User: The target is an ArsR family transcriptional regulator from Epsilonproteobacteria: MDRFLQTSGALYDETRVKILRFLLENGASCVCELQSSLDLGQSRLSRHLKILKDAGFLTSKREGKWIYYDLSKDLDPLQQCALEVIKQLPIDLPNKMKECSI
The starting binder is a nanobody: QVQLQESGGGLVQPGGSLRLSCAASGSTYINLFMGWYRQVPGKERELVATILRSGTTFFADSARGRFTISRGNAKNTVYLQMNNLKPEDTAVYYCWSLDASPSGPRTWGQGTQVTVSS

Backbone model:
Amino acid sequence: MDRFLQTSGALYDETRVKILRFLLENGASCVCELQSSLDLGQSRLSRHLKILKDAGFLTSKREGKWIYYDLSKDLDPLQQCALEVIKQLPIDLPNKMKECSI
Amino acid sequence: QVQLQESGGGLVQPGGSLRLSCAASGSTYINLFMGWYRQVPGKERELVATILRSGTTFFADSARGRFTISRGNAKNTVYLQMNNLKPEDTAVYYCWSLDASPSGPRTWGQGTQVTVSS
């Protein structure tokens, strides 16, 4: 039940749907790539990423000064189906910026 | 066991309009996404429009600017207003929802035929 409610809350927001779509298309991405590609301020992006991670959609890994986010390997069936739907949504996203230099 | 009941399909002339309705019934806790797919015989189902619980909408390129999607007062009903219909819009239109269902997270309606022909 709690995971279902977290999933529902995570998918409520259009920006979080776009973040998930970006990761589906581009793979693991650092915060700077997400900020520039999605035109998001750092504090707003951090809040969205925390919500997505707490719901179980994302994992994170620190490499140097940057945190990389990727889709979790341990998605439940609702989350898996939600990502399949998101992959089909007609969302126009820019291509991933060049990887973070640091 | 969510069930989806569609209505509003039919025959219209090119340039005409139709409004499709889809009502969800049964034990539905939260419908995360609702929307419409369509299927032309011999082709796979294609997305037409999706609406989130927040009211945010997404439209396929073929529908953008001509179709609108909205939720009804009960939040478990979705409408597809189709304007300026073209012969290529002829298809079976399926309502669908994403929710926590024991039989799987995605539920489909039975489909309603839309035919655009002079």
How does it sit, numbering each chain sequentially rather than by an antibody scheme?

Reply: Every structure and effect here is computed by a prediction model, not measured. The nanobody covers a largely hydrophobic, helical surface. In CDR1, Tyr29 and Ile30 meet target Phe4, Leu32 meets Ser8 and Leu78, and Phe33 lies against Leu11, Ala82, Val85 and Ile86. CDR2 reaches target Tyr12, Glu14 and the Leu89 to Ile91 loop, while CDR3 covers Phe4 and the helix from Pro77 to Val85. Framework Tyr37 hydrogen bonds to target Gln88.

User: Tyr29 to Phe, Ser54 to Gly and Ser103 to Pro: keep or toss, binding-wise?

Reply: Toss; predicted binding worsens sharply. Tyr29, beside target Phe4, loses its hydroxyl, and Ser54 loses the side chain that meets target Tyr12 and hydrogen bonds to its backbone. Ser103 has no stable contact to lose. The variant cannot be placed reliably, so the cause is unclear.

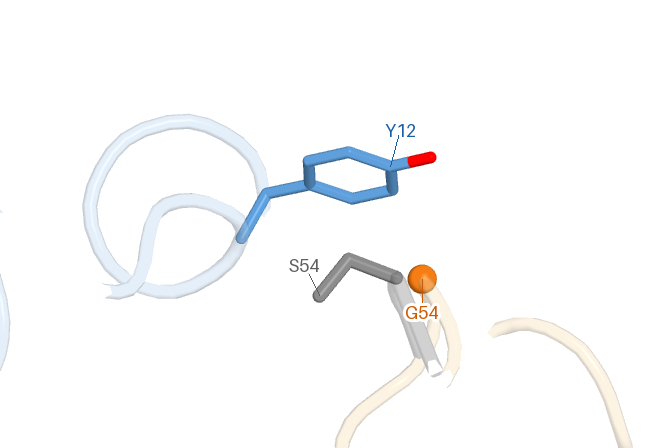
Ser54 to Gly near target Tyr12, overlaid on the parent's pose, with the old side chain gray, the new orange and target residues blue. Only one of the repeated predictions is pictured each time, with dashes for its possible hydrogen bonds; the discussion ignores those that don't recur across predictions.

User: How's binding affected by Ser54 to Gly with Pro105 to Arg?

Reply: Very positively, the model predicts, and this becomes the parent sequence. Gly54 only grazes target Tyr12, and Arg105 gives up proline's packing against target Pro77, Leu78 and Cys81. Meanwhile, Pro102 replaces Ala100 against target Phe4, and Arg106 reaches target Val85. CDR3 may be settling into a better fit, though neither mutation can be credited alone.

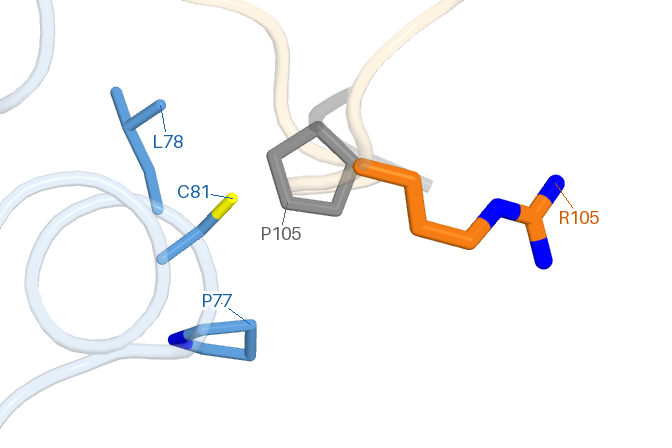
Pro105 to Arg beside target Pro77, Leu78 and Cys81.

User: Is it a worse binder than the parent after Arg53 to Tyr, Leu98 to Phe and Ser101 to Ile?

Reply: Yes, it is predicted to bind far worse, with no dependable pose. In the parent, Arg53 rests on target Tyr12, Leu98 fits against Leu78, Cys81 and Ala82, and Ser101 skims Phe4 and Leu78. The bulkier CDR3 side chains may crowd that surface.

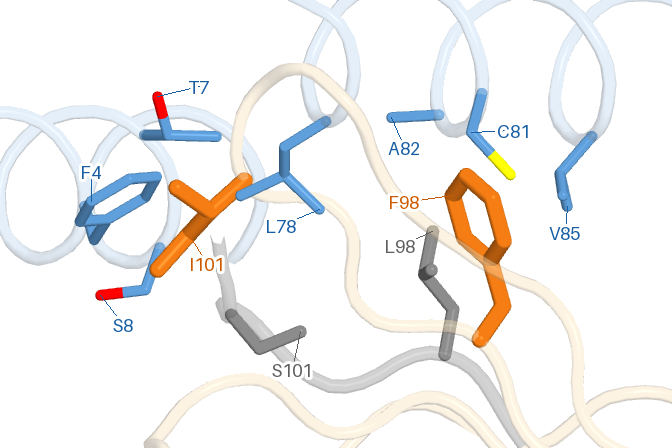
Leu98 to Phe and Ser101 to Ile, overlaid on the parent's pose near target Phe4, Leu78, Cys81 and Ala82.

User: Ala100 to Gly and Ser103 to Pro: keep or toss?

Reply: Toss; modelled binding worsens. Both positions stay marginal, 100 near target Phe4 and Leu78, and 103 near Pro77. Ile30 gains contact with target Phe4 and Arg53 hydrogen bonds to Ser8, but Pro102 leaves Phe4. Altered backbone flexibility may shift CDR3.

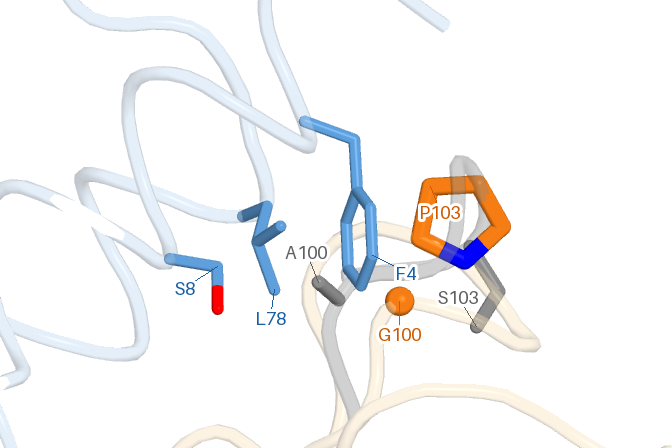
Ala100 to Gly and Ser103 to Pro, with target Phe4, Ser8 and Leu78.

User: What do Ile30 to Pro, Arg53 to Phe and Arg106 to Pro do to binding?

Reply: They weaken it in the prediction. Position 30 loses most of its contact with target Ser8, Phe53 keeps arginine's contact with Tyr12, and position 106 moves from Val85 to Cys81. Leu52 gains packing on target Val17, but two new prolines may constrain the loops unfavorably.

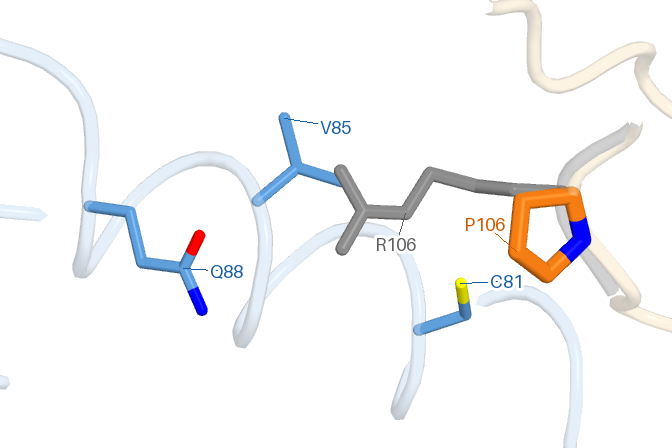
Arg106 to Pro beside target Cys81, Val85 and Gln88.

User: Does it bind worse than the parent with Leu32 to Ala and Gly104 to His?

Reply: Yes, far worse by prediction, and its position becomes uncertain. Alanine is probably too short to span target Ser8 and Leu78 as Leu32 does. Histidine also adds bulk where Gly104 passes close to target Pro77, Leu78 and Cys81. Either could be responsible.

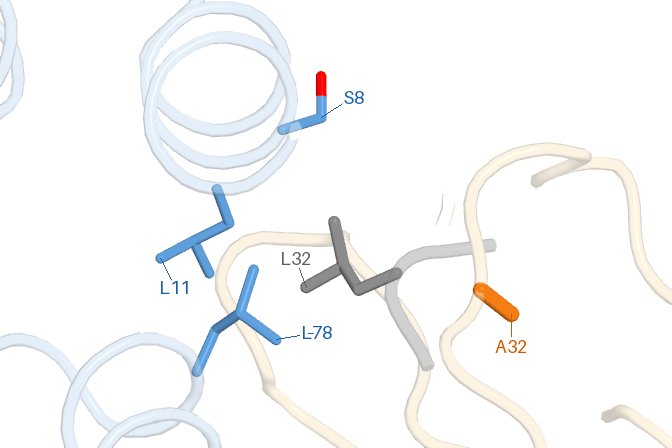
Leu32 to Ala, overlaid on the parent's pose near target Ser8, Leu11 and Leu78.

User: Keep or toss Phe58 to Leu, Ala100 to Gly and Arg106 to Pro?

Reply: Toss; computed binding falls steeply and no convincing pose emerges. Phe58's ring covers target Leu89, Pro90 and Ile91, which leucine may cover less well. However, the other mutations, at positions near target Phe4 and Val85, each appear in an earlier losing step too.

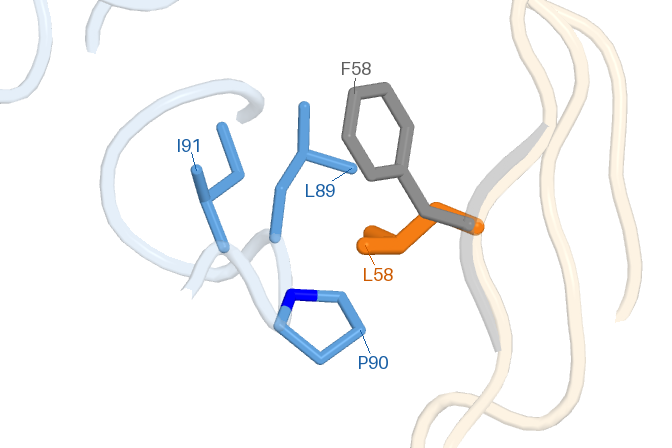
Phe58 to Leu, overlaid on the parent's pose near target Leu89, Pro90 and Ile91.

User: How's binding affected by Tyr29 to Phe and Thr56 to Ile?

Reply: Very negatively in the model, which finds no reliable placement. Tyr29 has no lasting target contact in this parent, while Thr56 lies against target Glu14. Isoleucine may suit that charged neighbor poorly, although Phe29 also appears in the unsuccessful first step.

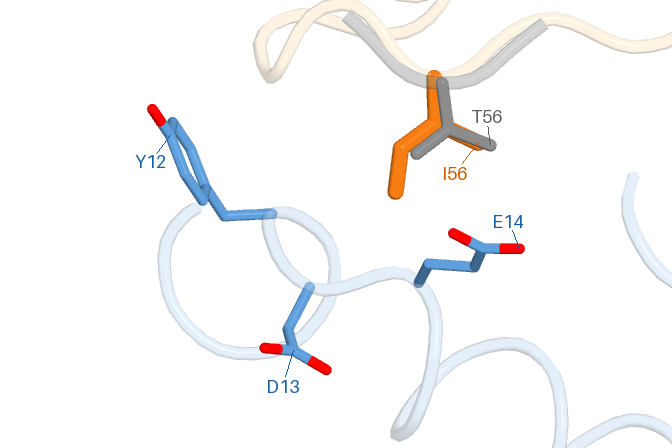
Thr56 to Ile, overlaid on the parent's pose near target Tyr12, Asp13 and Glu14.

User: Is it worse than the parent after Leu52 to Ile, Arg53 to Ile and Ser103 to Pro?

Reply: No, it is predicted to bind better, and all three carry forward in the new parent sequence. Ile52 brushes target Leu11, Tyr12 and Glu14 as well as Val17, which leucine already skims. Ile53 keeps the contact with target Tyr12, plausibly a good partner for a compact hydrophobic side chain. Pro103 still just grazes target Pro77, and Arg106 gains a hydrogen bond to Gln88. No single mutation is isolated.

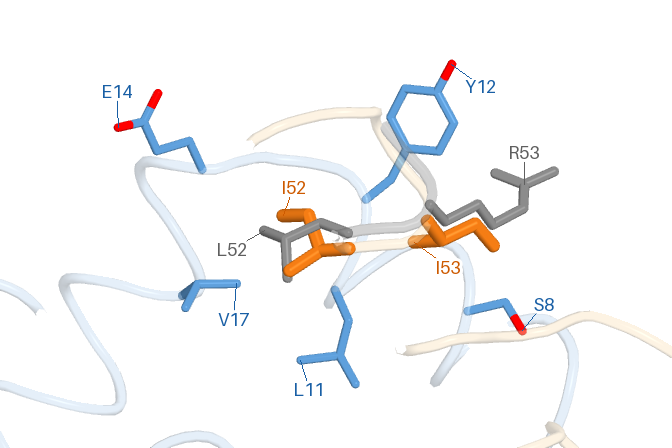
Leu52 to Ile and Arg53 to Ile beside target Leu11, Tyr12, Glu14 and Val17.

User: Phe33 to Leu and Gly54 to Ala: keep or toss?

Reply: Toss; expected binding is much poorer, with no trustworthy pose. Phe33 bridges target Leu11, Ala82, Val85 and Ile86, and leucine may underfill that hydrophobic patch. Ala54 also adds a methyl near target Tyr12, where glycine's flexibility could matter.

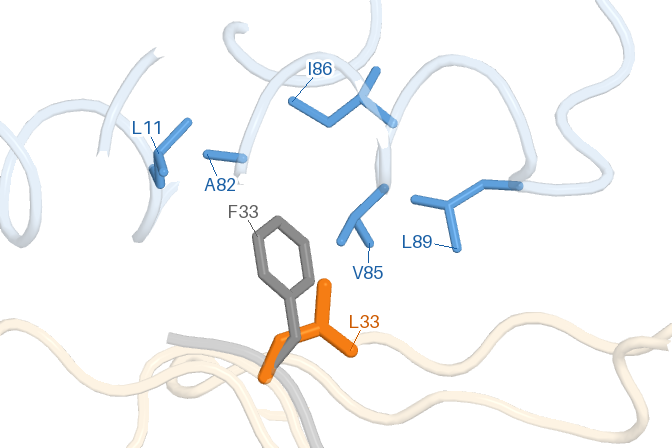
Phe33 to Leu, overlaid on the parent's pose near target Leu11, Ala82, Val85 and Ile86.

User: How does binding respond to Asp99 to Glu and Arg106 to Lys?

Reply: Negatively, by prediction. Position 99 remains at the fringe of target Leu78, but Lys106 loses both arginine's packing on Val85 and its hydrogen bond to Gln88. This suggests that arginine's broad guanidinium group offers more here than charge alone.

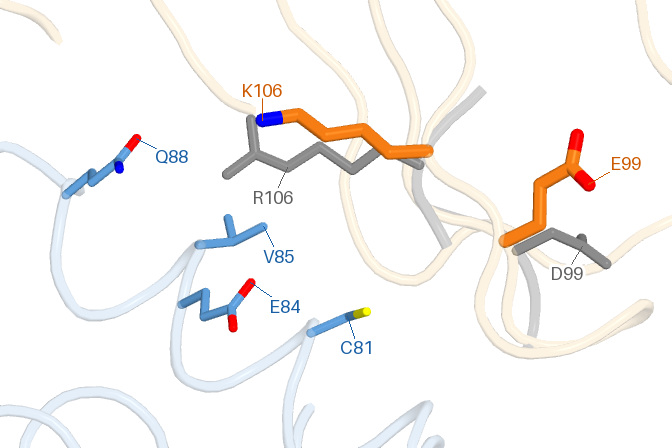
Arg106 to Lys and Asp99 to Glu, with target Cys81, Glu84, Val85 and Gln88.

User: Is it worse than the parent with Thr50 to Val, Ser101 to Val and Pro102 to Leu?

Reply: Yes, modelled binding is weaker. Val50 meets target Leu89 just as threonine does. Val101 and Ala100 now lean on target Phe4, but Leu102 loses proline's contact there, and Arg106 loses its bond to Gln88. Proline may help shape the loop for both contacts.

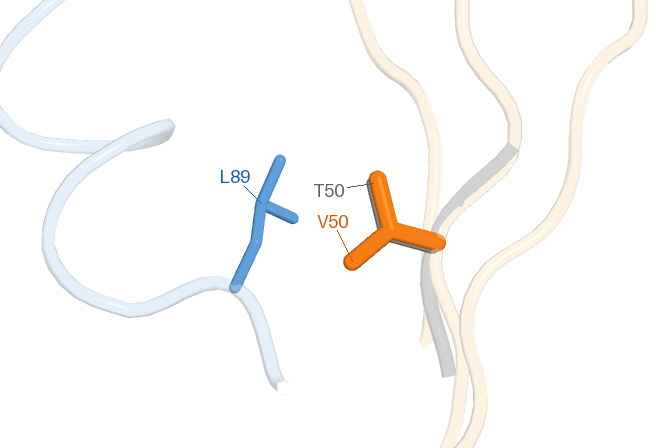
Thr50 to Val beside target Leu89.

User: Keep or toss Ile52 to Met, Phe59 to Trp and Pro105's replacement, Arg105, to Trp?

Reply: Toss; predicted binding drops heavily. Met52 trades several light contacts for firmer packing on target Val17, position 59 still only grazes Pro90, and Trp105 presses on Pro77 and Cys81, where arginine just skims Cys81. Ala100 replaces Pro102 against target Phe4. With Trp105 as with Pro105, packing there accompanies a less favored arrangement of CDR3, though the link is unproven.

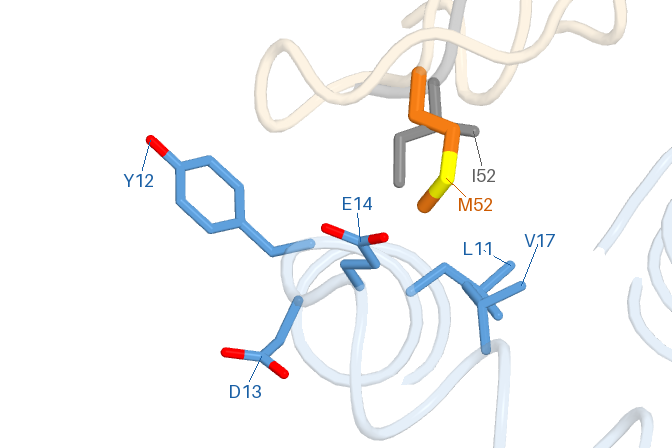
Ile52 to Met beside target Leu11, Tyr12, Glu14 and Val17.

User: How's binding affected by Ile53 to Met and Trp96 to Tyr?

Reply: Very negatively, the model suggests. Position 53 still meets target Tyr12, position 96 still meets Val85, and Tyr37 gains packing on Gln88. The contacts do not explain so large a loss.

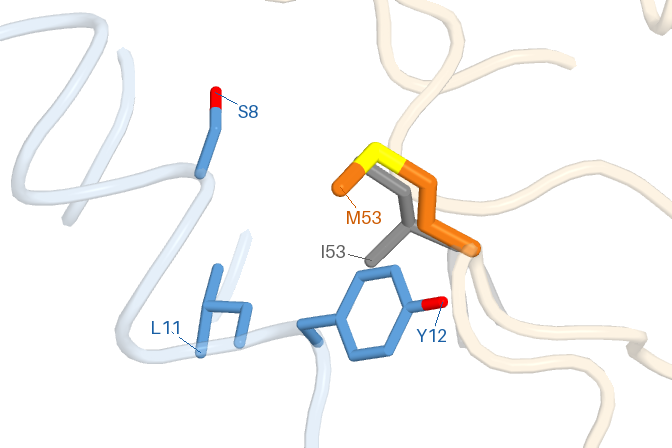
Ile53 to Met beside target Ser8, Leu11 and Tyr12.

User: Does it bind worse than the parent after Leu32 to Val, Phe33 to Tyr and Phe58 to Tyr?

Reply: Yes, far worse as computed, and the pose is unresolved. Valine shortens the reach toward target Ser8 and Leu78. The tyrosines bring hydroxyls to hydrophobic sites, around target Leu11 and Ile86 for position 33 and Leu89 to Ile91 for position 58. Burying them may be costly.

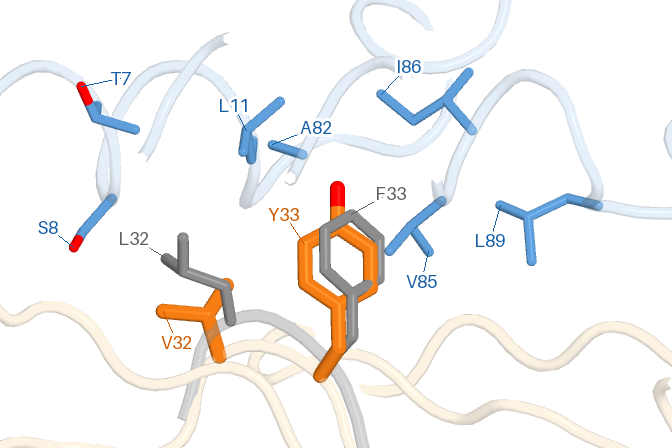
Phe33 to Tyr and Leu32 to Val, overlaid on the parent's pose near target Ser8, Leu11, Ala82, Val85 and Ile86.

User: Trp96 to Phe and Ala100 to Val: keep or toss?

Reply: Toss; predicted binding worsens. Phe96 retains the contact with target Val85 using a smaller ring. Val100 packs on target Phe4 and Leu78, which alanine only brushes, and Tyr29 reaches Met1. Pro102 loses target Phe4, perhaps displaced by the valine.

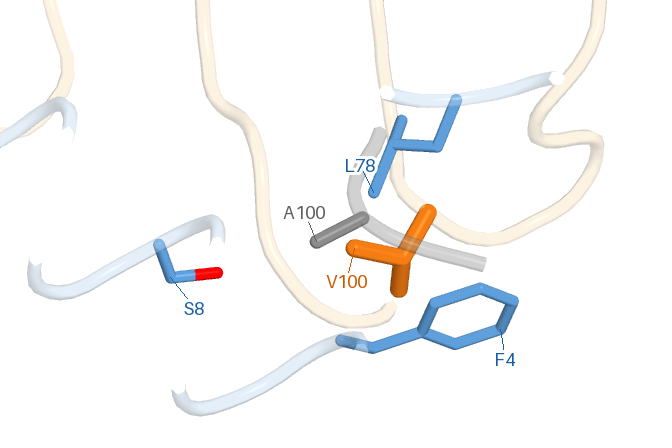
Ala100 to Val beside target Phe4, Ser8 and Leu78.

User: What happens to binding with Ile52 to Leu, Gly54 to Ser and Pro103 to Ser?

Reply: It is predicted to weaken greatly, leaving no credible pose. These reversions affect only light contacts: Ile52 around target Val17, Gly54 at Tyr12 and Pro103 at Pro77. Loop shape may therefore matter more here than direct packing.

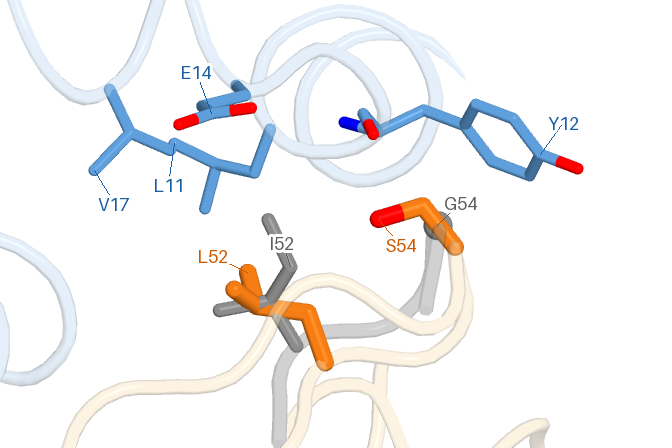
Ile52 to Leu and Gly54 to Ser, overlaid on the parent's pose near target Leu11, Tyr12, Glu14 and Val17.

User: Which design is best overall, and what does this target want?

Reply: The best carries Leu52 to Ile, Arg53 to Ile, Ser54 to Gly, Ser103 to Pro and Pro105 to Arg. It has a confident modelled interface and is predicted to bind far better than the start.
Its sequence is: QVQLQESGGGLVQPGGSLRLSCAASGSTYINLFMGWYRQVPGKERELVATIIIGGTTFFADSARGRFTISRGNAKNTVYLQMNNLKPEDTAVYYCWSLDASPPGRRTWGQGTQVTVSS

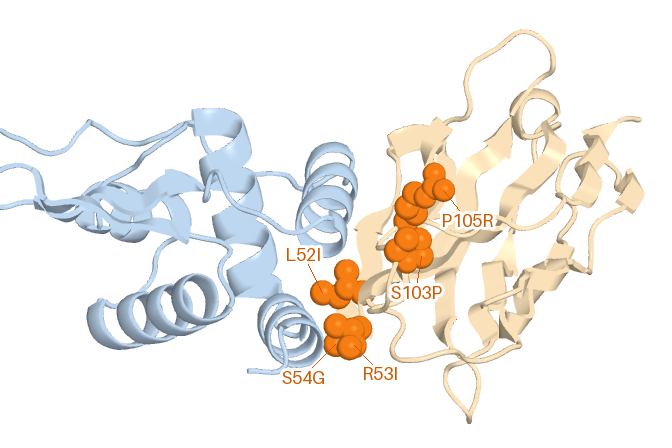
The whole final complex, target pale blue and binder pale orange, with side chains that differ from the start as orange spheres.

The predictions favor a closely fitted hydrophobic core: Phe33 against target Leu11, Ala82, Val85 and Ile86, Leu32 and Leu98 around target Leu78, and Trp96's large ring on Val85. Phe58, Leu47 and Thr50 cover the target loop at Leu89. At the edges, they favor Ile53 on target Tyr12, polar Thr56 by Glu14, Pro102 on Phe4, and hydrogen bonds from Tyr37 and Arg106 to Gln88. Ile52, Gly54, Pro103 and Arg105 touch little and may serve loop shape.

They disfavor resizing the core side chains, adding hydroxyls to Phe33 and Phe58, replacing Arg106, and gaining CDR3 contacts at the expense of Pro102's hold on target Phe4. Because every step combines mutations, each preference for an individual position remains an inference.